# Reading a nanobody interface through its substitutions

The target is a TonB family protein from Sporocytophaga, or possibly one domain of it.

Target sequence: MHKIVFTASFLMFSSVVSFSQTSNKNFAVSKTKETSYVNGEDDLYGFIFKHLKYSEEAKAKKIEGEVMVSFFVEKDSSITNIKILRDMGYGCGDSIRALFKNIKYVPAQENGVAVRSNVMVNIPVRSH

Starting nanobody, numbered sequentially along the chain: QVQLVESGGGLVQAGASLRLSCAASGSIARIRKGTMGWYRQAPGKQRELVAAIRIASFRLNYADSVKGRFTISRDRAKNMVYLQMNSLKPEDTAVYYCNFRLRTPTIDENSWGQGTQVTVSS

Structure prediction before any mutation:
């Protein structure tokens, strides 16, 4: 009989997670690291604020709002499949897409191995 | 410590919309780094994530059951977080809680509001 009670049997968690059983800590724990903006999450807002370009209409109207965007971070740190899920007009979605073409993220990792991941962000925009 | 106050719950019919609000106050500097979100708990069930936003990176996360119907958003100037709930279903009935989470090597904060009841009748 084993003194180490670690079973992952009930943790056939589909969904992205799986543990279901008990006995608490009877399964191996994977080490996961989330994807993040390459210069750190705390610096993303400053970068966007400094570099996001606004149309002349946006500037004249002194717009303020949010643009929701999704994209994939590939294993090689590139960003692909940039989709504007909610735009606020005035060309803001296109400006966000253009900005994100050159931005880099650190890929997510599972047990030290880079993995592709999906990211969804709601970017504040303010032309004034 | 961050203090959280929810509002906007109520009784509505299936298919209707509600907007929940969460006002955050207290340690404002912490708010700029943490994660704010909404959880819900139906009677007899465990509290589950509904939607969250990471403050510094704007990262969004939604439960699969609400994707496309619910939208989390933030007013940075007012330290408010909102949950717009559209196309409500009876299974959305629960107490909804605002949450703030910040975990660093020196801080481990997990603050909850009092909750606001949402009831969706068929």
């Amino acid at each position: 009989m084993h003194k180490i009670v670690f079973t992952a049997s009930f943790l056939m968690f589909s969904s992205v997670v799986s543990f279901s059983q008990t006995s608490n800590k009877n399964f191996a724990v994977s080490k996961t690291k989330e994807t993040s903006y390459v210069n750190g999450e705390d610096d993303l807002y400053g970068f966007i604020f400094k570099h996001l370009k606004y149309s002349e209409e946006a500037k004249a109207k002194k717009i303020e709002g949010e643009v929701m965007v999704s994209f994939f971070v590939e294993k090689d740190s590139s960003i692909t499949n940039i989709k504007i899920l909610r735009d606020m007009g005035y060309g803001c979605g296109d400006s966000i897409r253009a900005l994100f073409k050159n931005i880099k993220y650190v890929p997510a990792q599972e047990n030290g191995v880079a993995v592709r991941s999906n990211v969804m962000v709601n970017i504040p925009v303010r032309s004034h | 410590q961050v203090q959280l106050v929810e509002s906007g719950g109520g009784l509505v019919q299936a298919g209707a919309s509600l907007r929940l609000s969460c006002a955050a106050s207290g340690s404002i500097a912490r708010i700029r780094k943490g994660t704010m979100g909404w959880y819900r708990q139906a009677p007899g069930k465990q509290r589950e994530l509904v939607a969250a936003i990471r403050i510094a990176s704007f990262r969004l996360n939604y439960a699969d059951s609400v994707k496309g119907r619910f939208t989390i958003s933030r007013d940075r100037a007012k330290n408010m977080v909102y949950l717009q709930m559209n196309s409500l279903k009876p299974e959305d009935t629960a107490v909804y809680y605002c949450n703030f989470r910040l975990r660093t090597p020196t801080i481990d904060e997990n603050s909850w509001g009092q909750g606001t009841q949402v009831t969706v009748s068929s």

All structures here are computed, and each change's effect on binding is inferred from those predictions rather than measured.

## 1. What do Phe58→Gly and Arg59→Ser do to the nanobody?

Predicted binding is weaker than for the starting design. Both positions lie in the binder's CDR2 loop. Phe58 rests against target Tyr45 and Pro124 and forms a backbone hydrogen bond with target Asn122, while Arg59 hydrogen-bonds to the backbone of target Thr35 and leans on Val119. The candidate cannot be placed reliably, perhaps because such small residues leave too little to grip with.

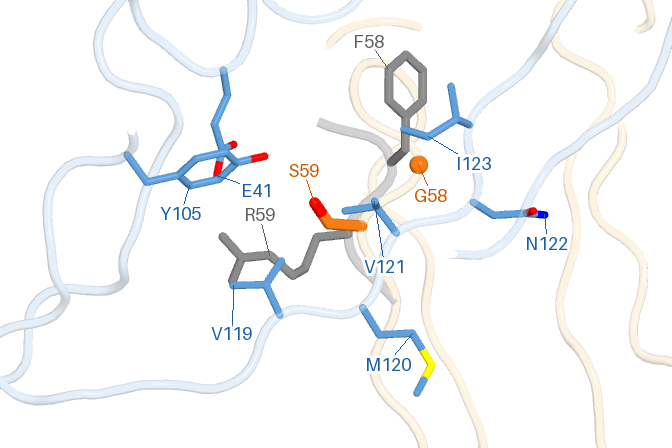
Phe58→Gly and Arg59→Ser laid onto the earlier pose near target Glu41, Val119 and Asn122, with old side chains gray, new ones orange and target residues blue. The close-ups each come from a single predicted structure, whose polar contacts are dashed; some don't hold up in repeat predictions, and the text doesn't count them.

## 2. How about Arg54→Tyr with Ser57→His, also in CDR2?

This candidate comes out behind in the prediction. Binder Arg54 forms a salt bridge with target Glu34, and binder Ser57 sits against Glu41 on a target helix. Tyrosine removes the positive charge and histidine adds bulk. Either could matter, but no dependable pose emerges to tell us which.

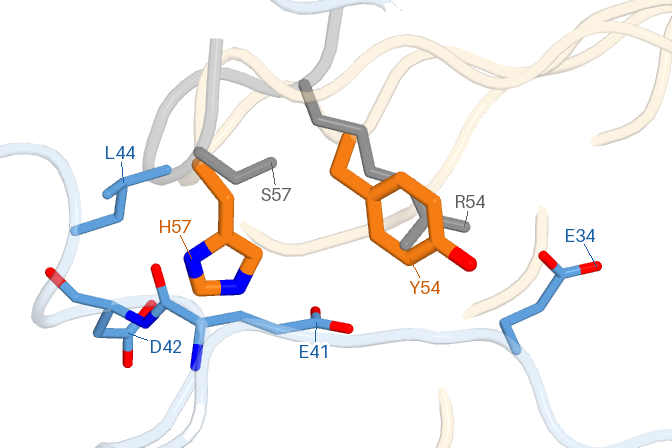
Arg54→Tyr and Ser57→His near target Glu34, Glu41, Asp42 and Leu44.

## 3. What follows from Leu60→Val in CDR2 and Asp108→Glu in CDR3?

The pair is predicted to strengthen binding, and this becomes the best design so far. Binder Leu60 touches target Met68, Met120, Val121 and Asn122. Valine touches only Met120 and keeps the backbone hydrogen bond to it. Binder position 108 makes no lasting target contact before or after.

The contacts do not explain the gain. Valine's branched side chain favors an extended backbone, which may suit pairing with a target strand, but we cannot credit either substitution alone.

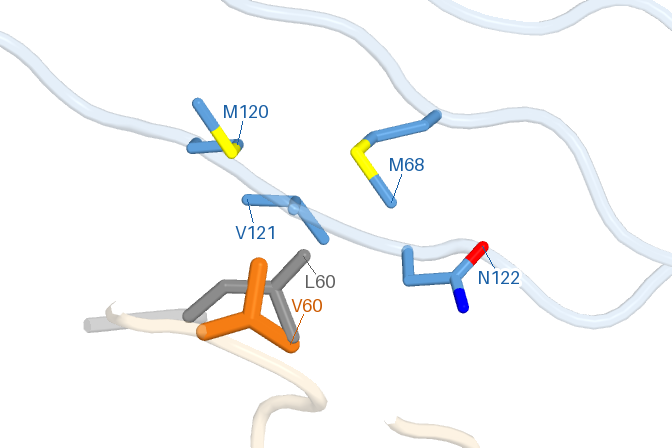
Leu60→Val beside target Met68, Met120, Val121 and Asn122.

## 4. Where do Arg54→Asp and Phe58→Tyr take us?

The candidate is expected to be a weaker binder than the best design so far. There, binder Arg54 forms salt bridges with both Glu34 and Glu41 of the target. Aspartate loses them and brings negative charge toward an acidic patch, a likely cost. Binder Tyr58 keeps phenylalanine's contacts.

The pose also moves. Binder Ala56 trades its contact with target Asp42 for a backbone hydrogen bond with Leu44, and framework Arg76 gains a salt bridge to target Asp43. Binder Ser57 and Arg59 let go of target Glu41 and Thr35, respectively.

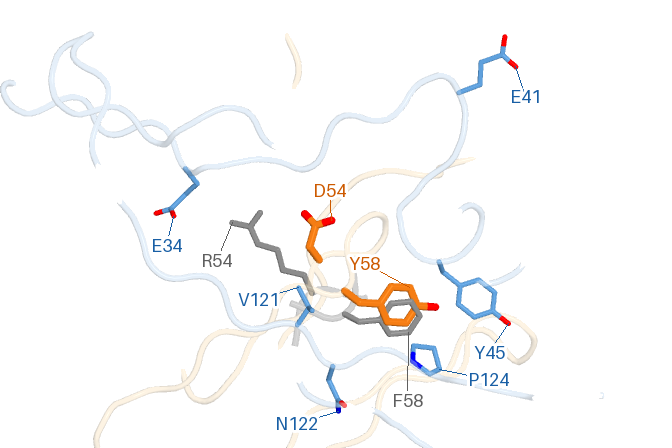
Arg54→Asp and Phe58→Tyr with target Glu34, Glu41, Tyr45 and Pro124.

## 5. What if Arg54→His is paired with Arg59→Tyr?

Predicted binding is much weaker. In the best design so far, both binder arginines form salt bridges with target Glu34. Histidine is mostly uncharged at neutral pH and tyrosine is neutral, so that glutamate presumably loses its partners. The prediction settles on no clear arrangement.

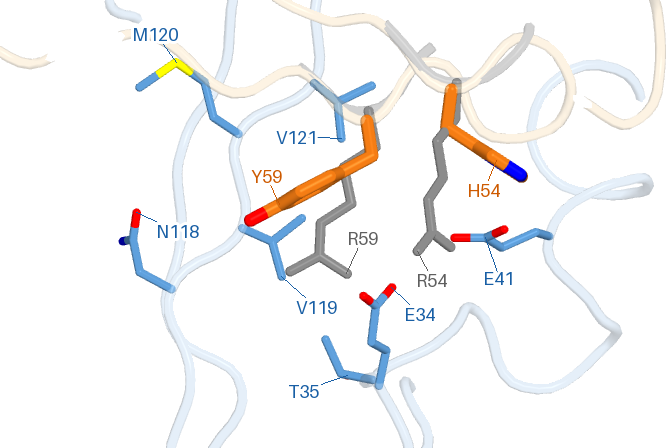
Arg54→His and Arg59→Tyr laid onto the earlier pose near target Glu34, Thr35 and Glu41.

## 6. How do Ser57→His and Arg59→Ile fare?

They come out far behind in the prediction, with no trustworthy pose. Isoleucine might preserve binder Arg59's nonpolar contact with target Val119, but its side chain offers neither a charge for Glu34 nor a hydrogen bond for Thr35. Histidine at binder position 57 may also crowd target Glu41.

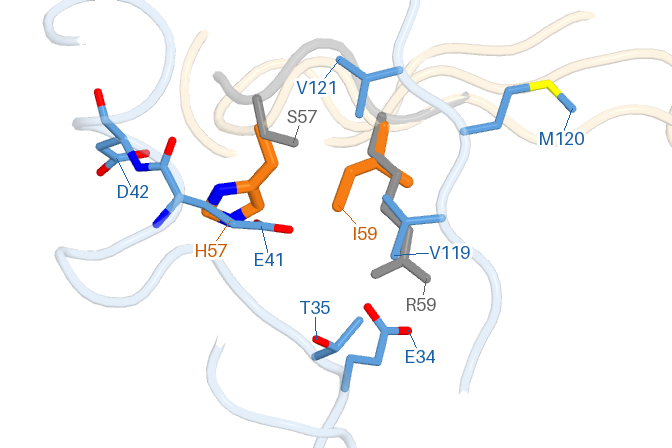
Ser57→His and Arg59→Ile laid onto the earlier pose near target Glu34, Thr35, Glu41 and Val119.

## 7. What comes of Phe58→Met with Val60→Leu?

These substitutions are predicted to weaken binding. The flexible binder Met58 keeps phenylalanine's contacts and adds target Leu44 and Ile123, while binder Leu60 regains target Met68, Val121 and Asn122.

However, the nanobody shifts and its framework loses contacts: Tyr62 with target Met68, Thr71 with target Arg86, and the Ile72 backbone with target Asn122. Extra local contact may therefore come at the expense of the wider fit.

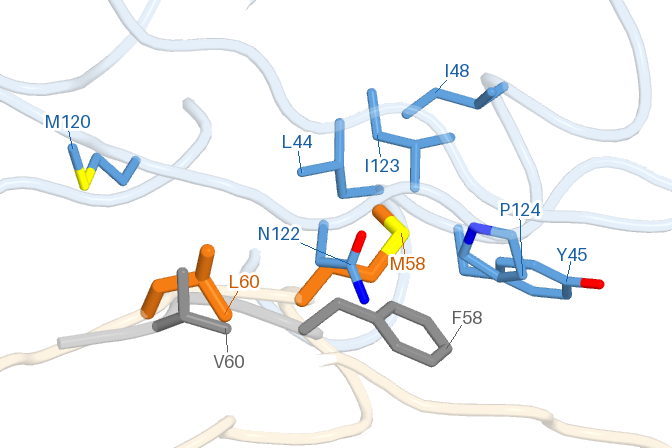
Phe58→Met and Val60→Leu among target Leu44, Tyr45, Met120, Ile123 and Pro124.

## 8. What does Ser57→Arg do alone?

It is predicted to weaken binding sharply. Binder Ser57 lies against target Glu41, so a positive charge might seem attractive, yet the candidate has no convincing placement. The site probably lacks room for a long side chain, which would also fit the histidine results.

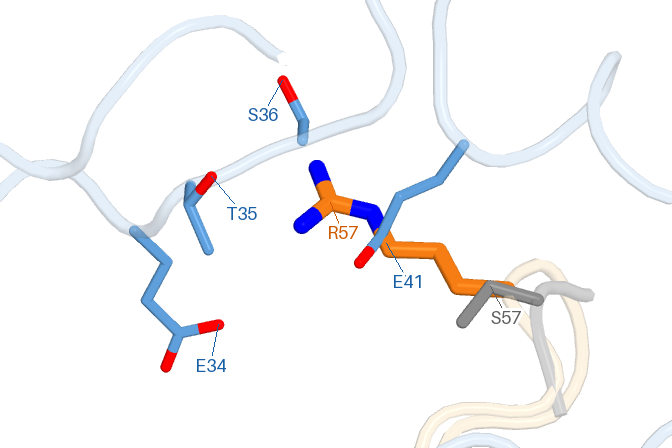
Ser57→Arg laid onto the earlier pose near target Glu34, Thr35, Ser36 and Glu41.

## 9. And Arg54→Ile together with Phe58→Tyr?

This candidate is expected to be a weaker binder. Binder Ile54 makes no sustained target contact, giving up the salt bridges to Glu34 and Glu41. Binder Tyr58 again keeps phenylalanine's contacts, and Val60 gains one with target Val121. Since neutral isoleucine also accompanies a decline, losing arginine may matter even without aspartate's repulsion.

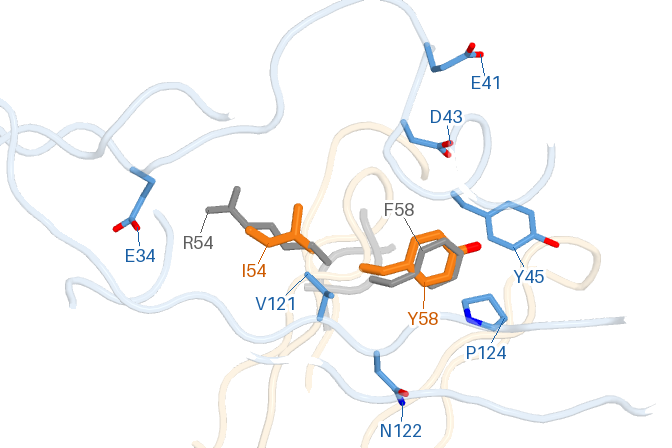
Arg54→Ile and Phe58→Tyr with target Glu34, Glu41, Tyr45 and Pro124.

## 10. What happens when Phe58→Tyr joins Asn110→Asp in CDR3?

Predicted binding is much stronger, and both substitutions pass into the best design so far. Binder Tyr58 lies against target Tyr45 and Pro124 and holds the backbone hydrogen bond to Asn122, just as phenylalanine does. Neither residue at binder position 110 engages the target consistently.

The contacts leave this large gain unexplained, and we cannot divide it between the substitutions. It does suggest that the trouble in candidates 4 and 9 lies with replacing Arg54.

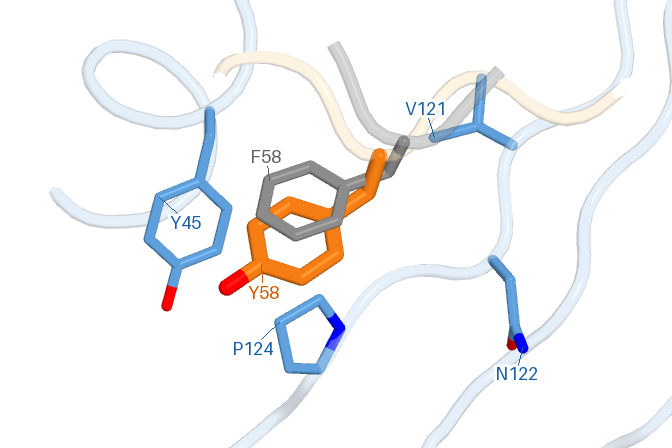
Phe58→Tyr beside target Tyr45, Val121, Asn122 and Pro124.

## 11. What is the effect of Ala56→Gly in CDR2?

The candidate comes out ahead in the prediction and is now the best design so far. Binder Ala56 touches target Asp42, whereas glycine forms a backbone hydrogen bond with Tyr45 on the same helix. Framework Ser73 also gains a hydrogen bond to target Glu66. With no side chain and more backbone freedom, glycine plausibly lets the loop settle closer to the helix.

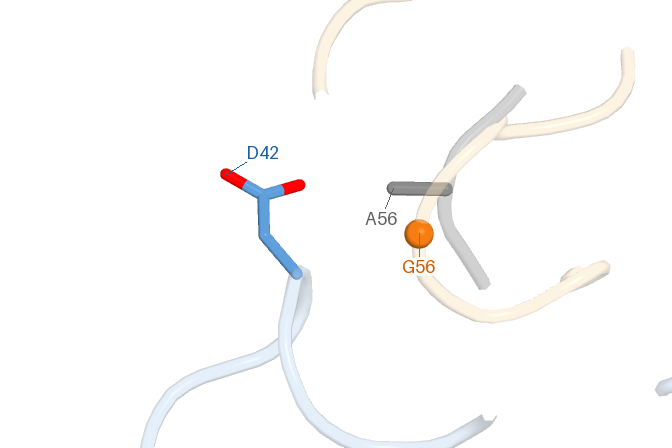
Ala56→Gly near target Asp42.

## 12. How does Ser57→Asn combine with Val60→Leu?

The combination is expected to be a far weaker binder, and its pose is uncertain. By now, binder Ser57 hydrogen-bonds to target Glu41 and nestles against both it and Leu44. Asparagine can donate hydrogen bonds too, but may be too large here. Leucine also enlarges the binder side chain next to target Met120, so the cause is not isolated.

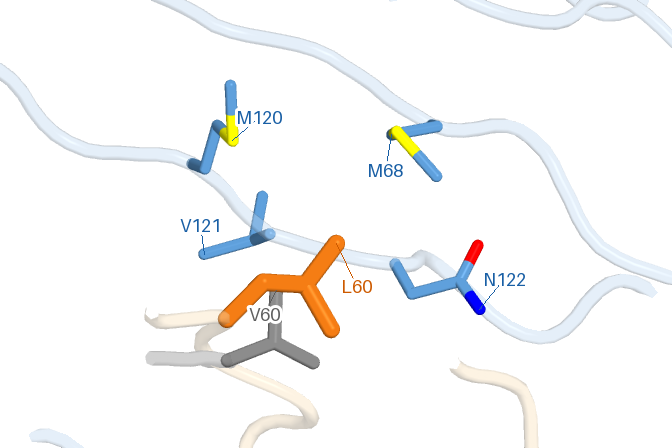
Val60→Leu beside target Met68, Met120, Val121 and Asn122.

## 13. What about Arg32→Lys in CDR1 with Arg54→Thr?

This pair falls well behind in the prediction. Binder position 32 only grazes target Asp42, whether arginine or lysine. Binder Arg54 forms a salt bridge with target Glu34 and lies along Glu41, while threonine merely brushes Glu41. Framework Arg76 gains contact with target Tyr45, but the lost salt bridge looks like the more important change.

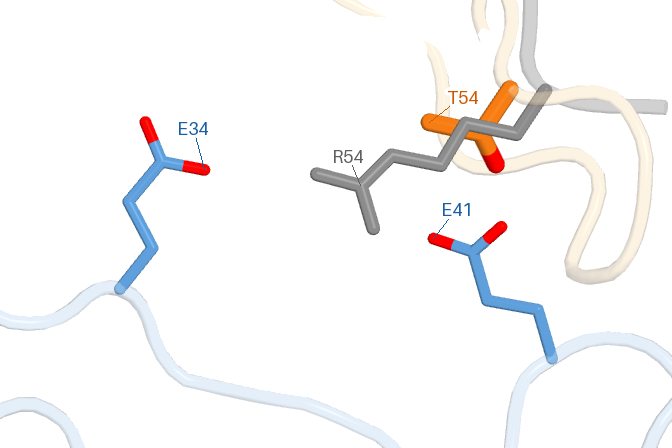
Arg54→Thr near target Glu34 and Glu41.

## 14. Where do Arg54→Lys and Ser57→Arg leave us?

Predicted binding is far weaker, and the nanobody finds no reliable position. Lysine keeps the charge that binder Arg54 offers target Glu34, though with less reach. Arginine replaces the small binder serine beside target Glu41 and Leu44. Because Ser57→Arg already causes a large predicted drop alone, we learn little about lysine.

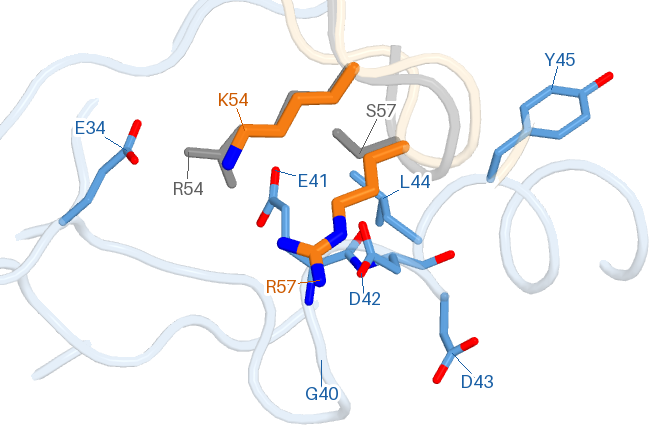
Arg54→Lys and Ser57→Arg laid onto the earlier pose near target Glu34, Glu41 and Leu44.

## 15. What does Arg54→Thr do by itself?

It is predicted to weaken binding greatly, enough to account for candidate 13 without the CDR1 substitution. The salt bridge to target Glu34 disappears, and threonine hardly reaches Glu41. As the pose adjusts, binder Ser57 gains a backbone hydrogen bond with target Glu41, and binder Val60 and Tyr62 meet target Val121 and Met68, respectively. These apparently cannot replace a long, positively charged side chain.

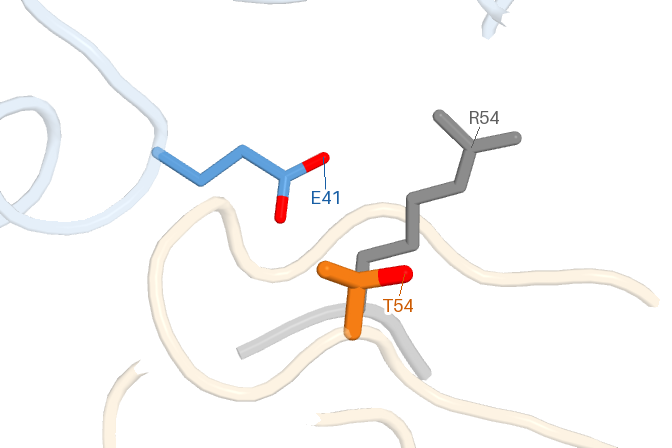
Arg54→Thr near target Glu41, with the old binder laid onto the new pose.

## 16. And Arg59→Tyr by itself?

The candidate is expected to be a much weaker binder. Binder Arg59 links the target's loop and strand, with its charged tip serving Glu34 and the Thr35 backbone while it also lies against Val119. An uncharged, rigid ring is unlikely to reproduce that combination, and no credible pose results.

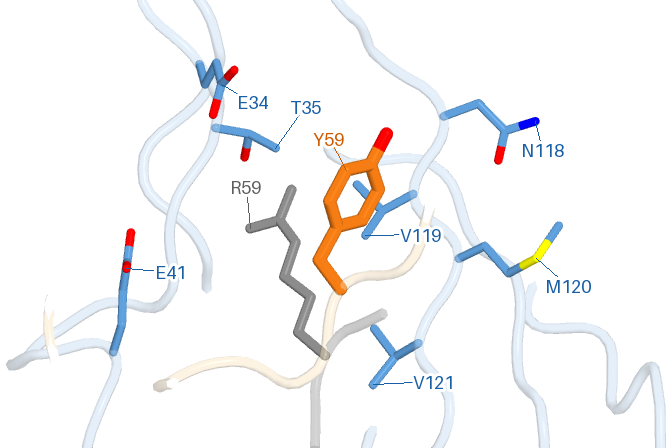
Arg59→Tyr near target Glu34, Thr35, Val119 and Met120.

## 17. How do Arg32→Pro and Ser57→Asn turn out?

They come out far behind in the prediction, without a well-defined pose. Binder Arg32 has only a glancing contact with target Asp42, but proline could distort CDR1. Asparagine may again crowd target Glu41 and Leu44. Both candidates carrying it suffer large predicted losses, though neither tests it alone.

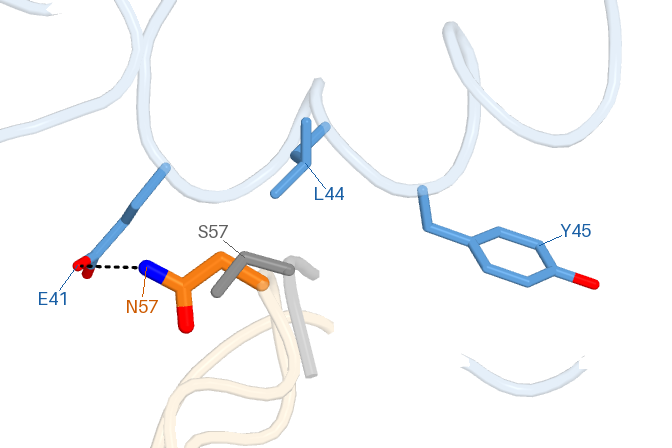
Ser57→Asn beside target Glu41, Leu44 and Tyr45.

## 18. What does Arg59→Ser do alone?

Predicted binding is much weaker. Binder Ser59 loses the interactions with target Glu34 and Thr35 and only skims Val119, Met120 and Val121. The nanobody shifts, and its Ser57 loses hold of target Glu41. New contacts from binder Arg54 to target Glu41, Tyr58 to target Asn122 and Arg76 to target Tyr45 do not compensate. Serine, like tyrosine and isoleucine, lacks the charge and reach this position seems to need.

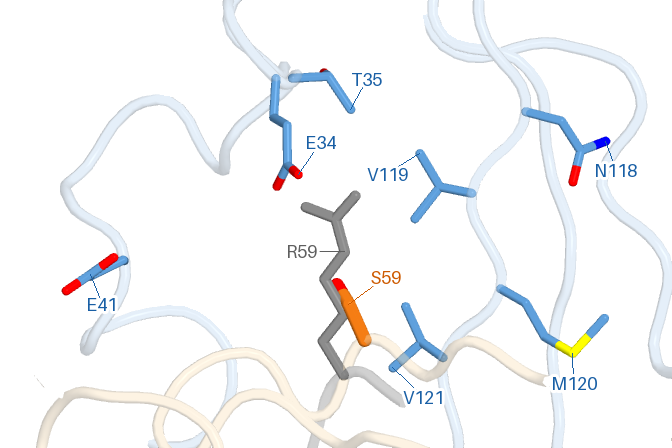
Arg59→Ser near target Glu34, Thr35, Val119 and Val121.

## What does this target want from a binder?

The best design overall is candidate 11, carrying Ala56→Gly, Phe58→Tyr, Leu60→Val, Asp108→Glu and Asn110→Asp. It is expected to be a much stronger binder than the starting nanobody, and its interface is predicted with confidence.

Final sequence: QVQLVESGGGLVQAGASLRLSCAASGSIARIRKGTMGWYRQAPGKQRELVAAIRIGSYRVNYADSVKGRFTISRDRAKNMVYLQMNSLKPEDTAVYYCNFRLRTPTIEEDSWGQGTQVTVSS

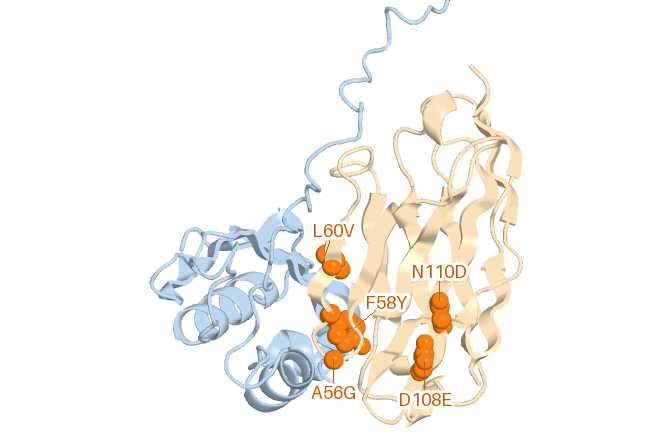
The whole final complex, with the target pale blue, the binder pale orange and side chains that differ from the start as orange spheres.

The predictions favor an interface carried by CDR2. Binder positions 54 and 59 do best with arginine, both pairing with target Glu34. Against the target helix, small residues are favored: Gly56 for a backbone hydrogen bond to target Tyr45, and Ser57 to fit beside target Glu41 and Leu44.

Along the target strand, the favored design has aromatic Tyr58 against target Tyr45 and Pro124 and compact Val60 against target Met120, with their backbones hydrogen-bonded to target Asn122 and Met120. Each arrives with a CDR3 substitution away from the interface, so their individual contributions remain uncertain. Support comes from CDR1 Lys33 on target Asp42, and from framework Tyr62, Thr71, Ile72 and Ser73, which meet target Met120, Arg86, Asn122 and Glu66, respectively.

The predictions argue against removing the positive charge at binder position 54 or 59, enlarging position 57, or adding local contacts at the cost of the framework's fit.